# Designing a minibinder against a SnoaL-like domain-containing protein

The target is a SnoaL-like domain-containing protein from Actinomycetes.

Target sequence: MHKPLTHHNVAAGIDRYLQLCEDRDFKSAARYWGPGDLRMTFPGGRVFDSFEALAQETGNRYRWVRKYRDRFLVGSDTDTGLLSVTSMGRLYGEDPHGEGFTDIRYVDVFTIRDGFIVEQFVWNDLAELGVVS

Starting binder sequence: MSEKEEAKEAELEILRSQLQDLRELYGVVDRNKALSEEAKKEVKSKIKEGIKDVEEKIRAVEAL

Here is the predicted structure of the unmutated complex.
Amino acid sequence: MHKPLTHHNVAAGIDRYLQLCEDRDFKSAARYWGPGDLRMTFPGGRVFDSFEALAQETGNRYRWVRKYRDRFLVGSDTDTGLLSVTSMGRLYGEDPHGEGFTDIRYVDVFTIRDGFIVEQFVWNDLAELGVVS
Amino acid sequence: MSEKEEAKEAELEILRSQLQDLRELYGVVDRNKALSEEAKKEVKSKIKEGIKDVEEKIRAVEAL
């Protein structure tokens, strides 16, 4: 989809974007980003600038992951024209060893400029579960 | 240092890193002018819950 994100559709657009990422359809997901490299900041200050880098890192942490996307909050900054979307909910999936996890809290904060995602910040409890084998 | 003490210190290092990440996220949220006041309040509340949980884990590990 090439339709720009606007205040009216941005929550639904981010919901679709997140589903594409969960489905690993990164070609479609990439259409939501503005020109240039991706800017995804994860816990520990780790910044990913491509879906390949993201996919490699996440493949080391889980076999698969899904979200219950419980809530979306939309905001805007009239001075800059930026939009924001915050997605909050719970992760579930399997770790690399096939052990199930559920009820892992997450927060995604998106910044949108001129109809496209320009930045994403990620937080979740899952980043710290790698101690259990 | 014993293997048990090394494991304890390794766990504490992980937990302290988590705590720092949560505090940094709080600042990112606080400074984001595009977030609504409702979004800031809700995200900060979740961050505070996470901080409390990590602090409890740190205390539990320190007591071992």

All structures and binding outcomes here are computed predictions, not measurements.

1. The first step puts tyrosine in place of the binder's Asp21, isoleucine in place of Ala34, threonine in place of Leu35 and glutamine in place of Gly50. Asp21, in the first helix, meets target Pro43 and Gly44. In the loop, Ala34 touches target Ser76, Leu82 and Ser84, and Leu35 also rests on Ser84. Gly50, in the second helix, grazes target Arg105. Would these mutations disrupt binding? Yes, predicted binding is severely disrupted. No reliable bound arrangement emerges, so the damage cannot be traced to any one mutation. The starting design stays.

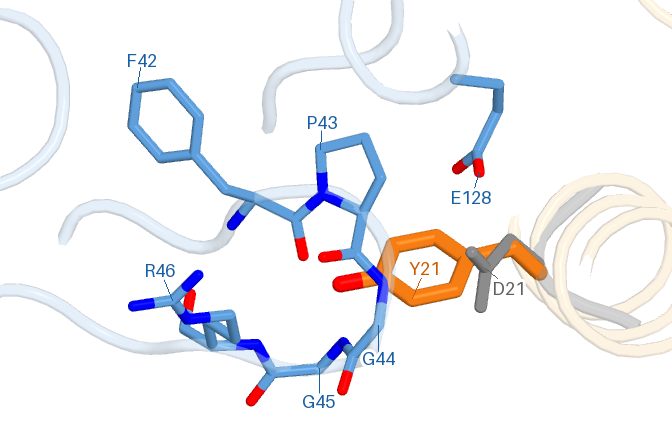
Tyrosine in place of Asp21, overlaid on the earlier pose near target Pro43 and Gly44, with the old side chain gray, the new one orange and target residues blue. Only one of the repeated predictions is pictured each time, with dashes for its possible hydrogen bonds; some don't hold up in repeat predictions, and the text doesn't count them.

2. Does aspartate in place of Gly50, at that faint contact with target Arg105, make a better or a worse binder? A far worse one, by prediction, and it is dropped. The variant cannot be placed with confidence. An acid beside an arginine sounds attractive, but target Asp125 and the binder's own Glu49 and Asp53 are nearby, so more negative charge may be unwelcome.

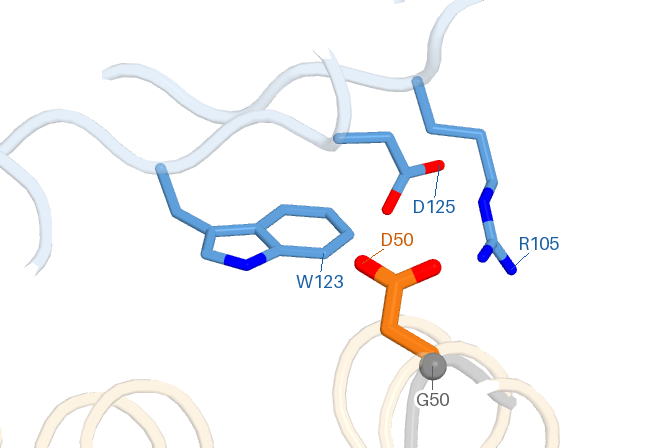
Aspartate in place of Gly50, overlaid on the earlier pose near target Arg105, Trp123 and Asp125.

3. Binder Asp21 rests against target Pro43 and hydrogen-bonds to the backbone of Gly44. How would you rate glutamate in place of Asp21? Harmful to predicted binding, most likely, so aspartate stays. The bound arrangement becomes uncertain. Since the charge is unchanged, the shorter side chain may simply fit this target loop better.

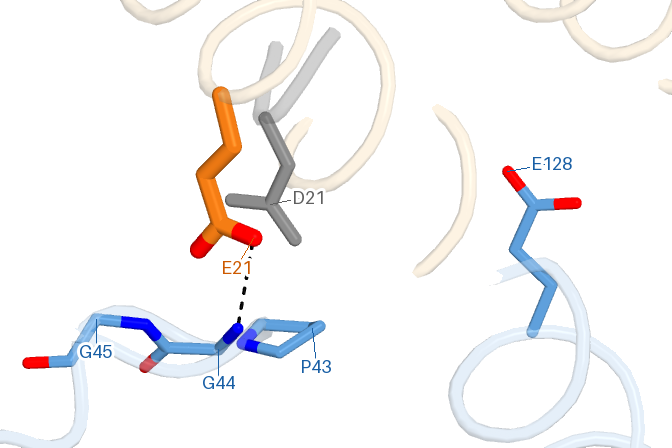
Glutamate in place of Asp21, beside target Pro43, Gly44 and Gly45.

4. Ser36, in the binder's loop, only brushes target Val74 and Gly75. Does threonine in place of Ser36 tend to improve or spoil binding? It seems to do neither in the prediction, and serine is kept. Thr36 makes no lasting contact. Target Ser84 trades a hydrogen bond with the backbone of binder Ala34 for one with binder Asn32, perhaps an even exchange.

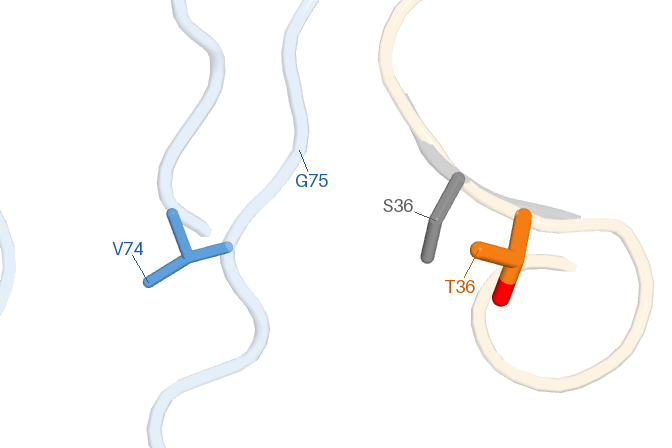
Threonine in place of Ser36, with target Val74 and Gly75.

5. Binder Ala34 lies against target Ser76 and Leu82, and its backbone hydrogen-bonds to Ser76 and Ser84. Does the variant with isoleucine in place of Ala34 hold the target more tightly? Seemingly yes: its computed grip is far tighter, and it becomes the best design so far. Ile34 gives up those hydrogen bonds but spreads across target Gly75, Ser76, Asp77, Leu82, Leu83 and Ser84. Elsewhere in the binder, Asn32 bonds to target Ser84, Leu35 reaches target Val74 and Lys46 meets target Met88, while Lys33 leaves target Asp77. The larger hydrophobic side chain probably covers strand surface that alanine leaves open. This same mutation is part of step 1, so a poor combination can hide a useful change.

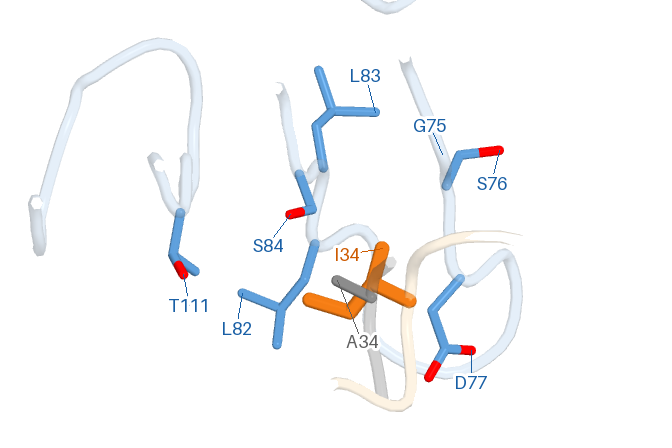
Isoleucine in place of Ala34, with target Gly75 to Asp77 and Leu82 to Ser84.

6. Next come aspartate in place of Glu5, phenylalanine in place of Asp21, serine in place of Asn32 and leucine in place of Val61. Binder Glu5 and Val61 have no regular partner on the target, whereas Asp21 holds target Pro43 and Gly44, and Asn32 bonds to target Ser84. Does this set sacrifice binding strength? Yes, a great deal of predicted strength is lost, and the set is discarded. No dependable pose is found. Changing the two hydrogen-bonding residues is a plausible cause, though this step isolates neither.

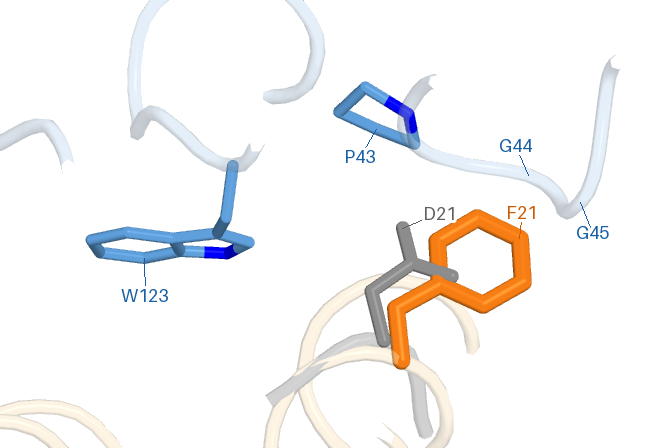
Phenylalanine in place of Asp21, overlaid on the earlier pose near target Pro43, Gly44 and Trp123.

7. Leu22, in the binder's first helix, leans on target Trp123. Would methionine in place of Leu22 disrupt binding? Yes, modelled binding weakens, so leucine stays. Met22 still touches Trp123, and binder Lys46 even gains contact with target Arg105, so the contacts do not explain the loss. Possibly the more flexible methionine costs more to hold still against the ring.

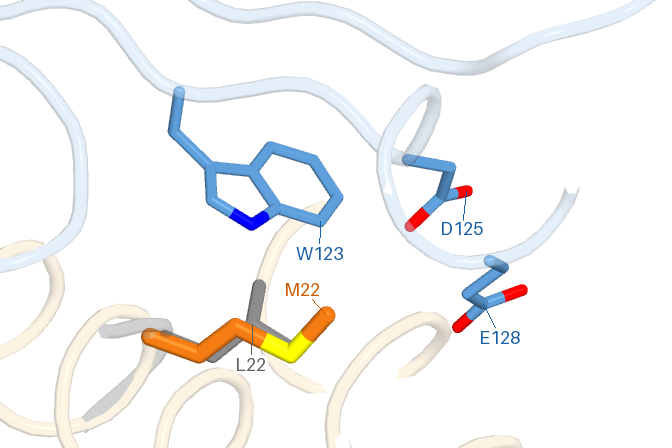
Methionine in place of Leu22, with target Trp123, Asp125 and Glu128.

8. Glu24, on the same binder helix, has no consistent contact with the target. Does arginine in place of Glu24 give a better or a worse binder? A better one, as computed, and Arg24 joins Ile34 in the best design so far. The arginine just reaches target Gly44 and Gly45. So light a touch hardly explains the gain, although replacing a negative charge near the loop's backbone oxygens may help.

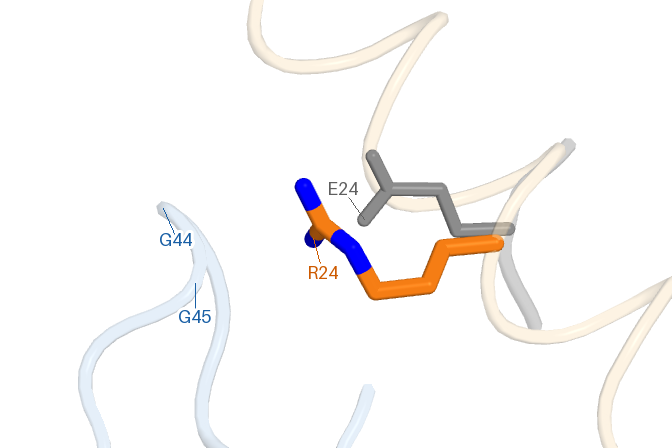
Arginine in place of Glu24, with target Gly44 and Gly45.

9. Binder Gly50 now skims target Arg105 and Trp123. How would you rate arginine in place of Gly50? Very harmful, the prediction suggests, and glycine is retained. There is no trustworthy pose to inspect. With the present neighbors, a long, positive side chain may struggle to settle beside target Arg105 and binder Lys46, both also positive.

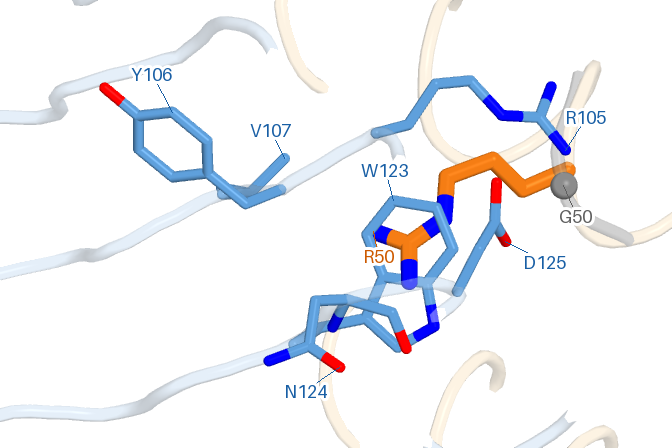
Arginine in place of Gly50, overlaid on the earlier pose near target Arg105, Trp123 and Asp125.

10. Val28, in the binder's first helix, sits against target Phe121. Does isoleucine in place of Val28 tend to improve or spoil binding? It tends to spoil predicted binding, and the variant is set aside. Ile28 keeps the Phe121 contact, but a distant salt bridge between binder Lys57 and target Glu128 disappears. In this design, the extra bulk may subtly alter how the helices sit.

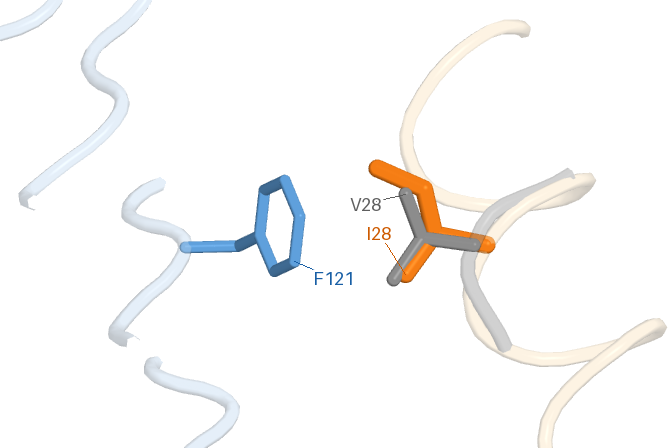
Isoleucine in place of Val28, beside target Phe121.

11. In the best design so far, Lys57 on the second helix still pairs with target Glu128. Does glutamine in place of Lys57 tighten the binder's hold? Seemingly not; the modelled grip loosens greatly, and lysine stays. Gln57 finds no stable partner. The likely reason is that a shorter, neutral side chain cannot replace the salt bridge.

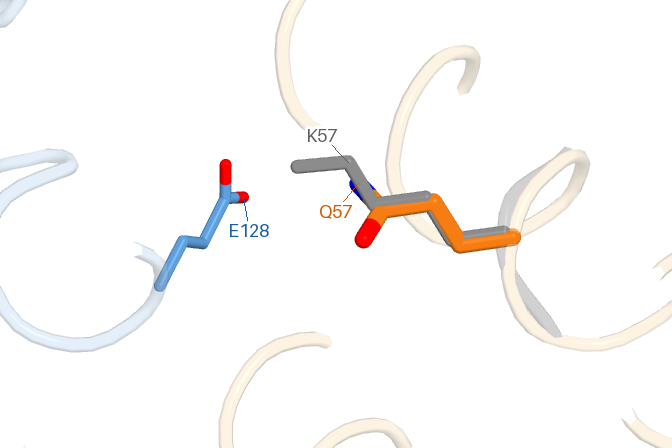
Glutamine in place of Lys57, with target Glu128.

12. This step combines isoleucine in place of Val28 with three second-helix mutations: aspartate in place of Ala39, phenylalanine in place of Lys46 and arginine in place of Gly50. Val28 touches target Phe121, Ala39 target Leu73 and Lys46 target Met88, while Gly50 grazes target Arg105 and Trp123. Does the combination sacrifice binding strength? No, predicted strength improves, and all four are carried forward. Ile28 and Asp39 keep their predecessors' partners. Phe46 nestles among target Met88, Arg105, Val107 and Trp123, and Arg50 forms salt bridges with target Asp125 and Glu128. Binder Leu35 gains target Leu73, while binder Val43 eases away from target Thr86 and Met88, and binder Asp53 loses its bridge to target Arg105. Ile28 and Arg50 are each unfavorable alone, so context matters. Perhaps Phe46 both fills a largely hydrophobic patch and removes a positive charge that hinders Arg50, but no step separates its effect from that of Asp39.

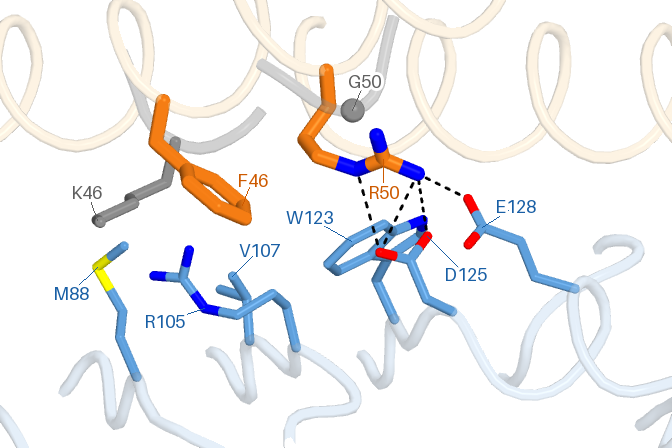
Phenylalanine in place of Lys46 and arginine in place of Gly50, with target Met88, Arg105, Val107, Trp123, Asp125 and Glu128.

13. Leu35, in the binder's loop, now contacts target Leu73, Val74 and Ser84. Would proline in place of Leu35 disrupt binding? Yes, computed binding falls sharply, and leucine stays. The binder shifts, leaving Pro35 only brushing target Val74 and Gly75. Binder Arg31 gains a salt bridge to target Asp77 and hydrogen bonds to target Thr78, but Ile34 loses target Gly75, Ser76 and Asp77. Proline's rigid ring probably reshapes the loop, costing its neighbor's packing as well as its own.

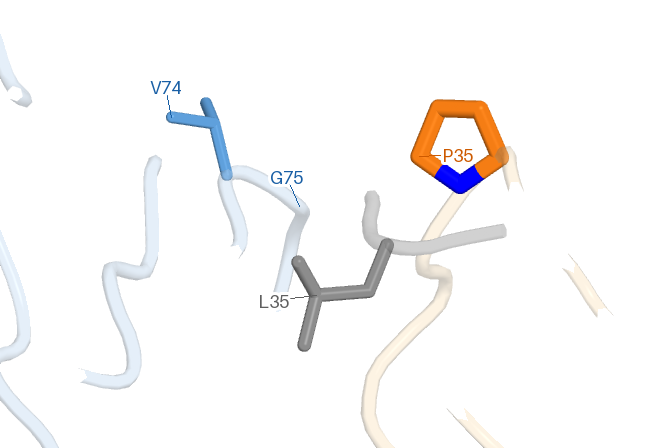
Proline in place of Leu35 near target Val74 and Gly75, with the old binder overlaid on the new pose.

14. Val43, in the binder's second helix, lies just within reach of target Leu73, Thr86 and Met88. Does leucine in place of Val43 make a better or a worse binder? Neither; it is predicted to stay comparable, and valine is kept. Leu43 makes fuller contact with all three residues, yet the added packing brings no evident benefit.

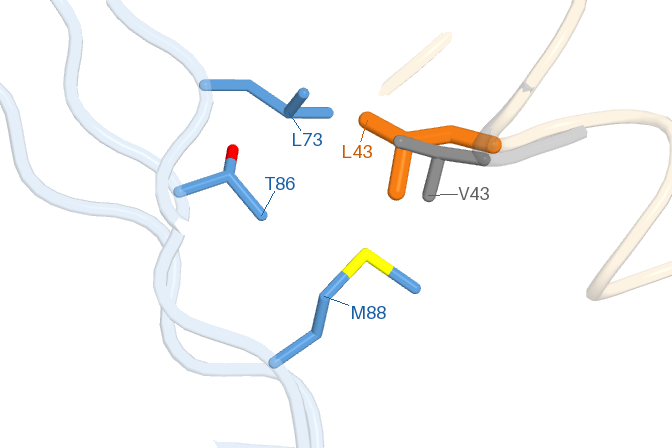
Leucine in place of Val43, with target Leu73, Thr86 and Met88.

15. Consider asparagine in place of Asp21, arginine in place of both Ile28 and Leu35, and serine in place of Asp39. On the target, Asp21's partners are Pro43 and Gly44, Ile28's is Phe121, Leu35's are Leu73, Val74 and Ser84, and Asp39's is Leu73. How would you rate this set? Most likely very harmful to predicted binding, so it is not kept. The binder adopts a different pose: Asn21 hydrogen-bonds to target Gln19, Ser39 bonds to the backbone of target Gly100, Arg35 grazes target Glu94 and Gly98, and Arg28 sits near the like charge of target Arg66. Placing charges at two hydrophobic contacts may undo the original fit, though the blame cannot be divided.

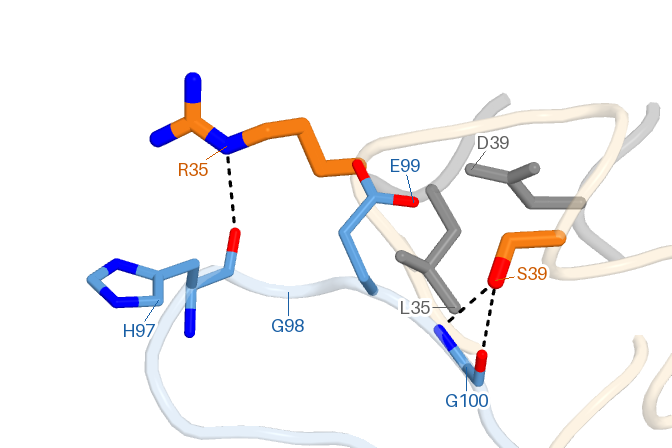
Arginine in place of Leu35 and serine in place of Asp39 near target His97 to Gly100, with the old binder overlaid on the new pose.

16. Gln18, in the binder's first helix, rests on target Ala127. Does lysine in place of Gln18 tend to improve or spoil binding? The prediction suggests neither, and glutamine stays. Lys18 keeps Ala127 and adds packing and a salt bridge with target Glu128. That glutamate already pairs with binder Arg50 and Lys57, so another positive partner may add little.

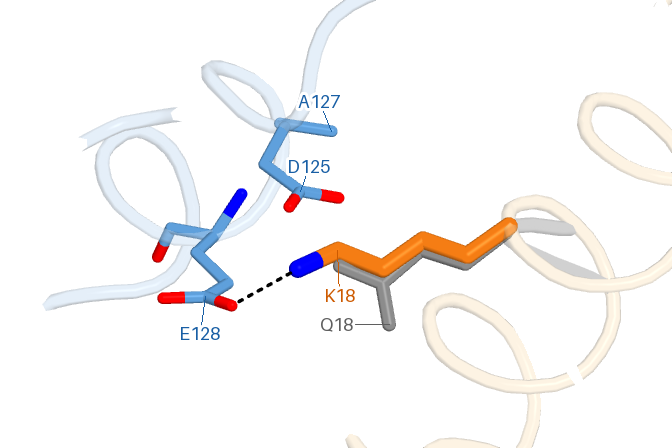
Lysine in place of Gln18, with target Asp125, Ala127 and Glu128.

17. Now take glutamate in place of Asp21, alanine in place of Leu22, glutamine in place of Ile28 and histidine in place of Lys57. The old residues engage, respectively, the target's Pro43 and Gly44 loop, Trp123, Phe121 and Glu128. Does this variant hold on more tightly? Seemingly not; its expected grip is far looser, and it is dropped. Glu21, Ala22 and Gln28 retain the same partners, but His57 has none. Binder Arg50 also loses target Glu128 and touches Trp123, which binder Phe46 leaves. Binder Glu42 and Val43 gain target Met88 and Thr86, respectively. Losing both bridges to Glu128 and thinning the hydrophobic cover on the aromatic rings may each contribute.

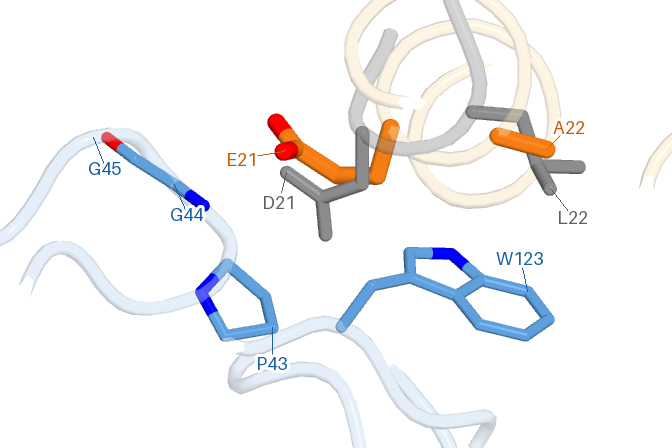
Glutamate in place of Asp21 and alanine in place of Leu22, with target Pro43, Gly44, Gly45 and Trp123.

The best design overall comes from step 12 and carries Arg24, Ile28, Ile34, Asp39, Phe46 and Arg50. It is predicted to bind far better than the starting design, with a confidently modelled interface.

Final binder sequence: MSEKEEAKEAELEILRSQLQDLRRLYGIVDRNKILSEEDKKEVKSFIKERIKDVEEKIRAVEAL

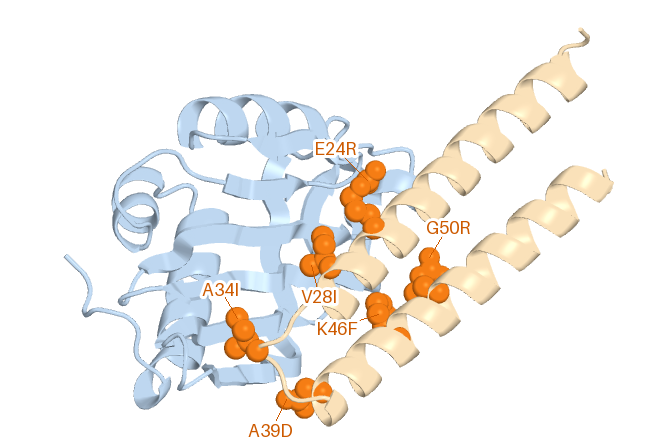
The whole final complex, with the target pale blue, the binder pale orange and side chains that differ from the start as orange spheres.

The predictions favor a binder that covers the target's strands with hydrophobic side chains. In the binder's loop, that means isoleucine at position 34, the clearest single gain, against the target's Gly75 to Asp77 and Leu82 to Ser84 stretches, with Leu35 beside it and Asn32 bonding to target Ser84. On the helices, it means Leu22 and Leu25 against target Trp123, a branched nonpolar residue at 28 against target Phe121, and an aromatic ring at 46 among target Met88, Val107 and Trp123.

Around this core, they favor a short acid at binder position 21 for the backbone of target Gly44, arginine at 24 beside target Gly45, and positive side chains at 50 and 57 for the acidic patch of target Asp125 and Glu128. Ile28, Asp39, Phe46 and Arg50 are supported only as a group, while the swaps tried at 18, 36 and 43 make little difference. The predictions argue against replacing Asp21 or Leu22, removing the charge at 57, putting proline at 35, or adding a charge at 50 without changing its surroundings.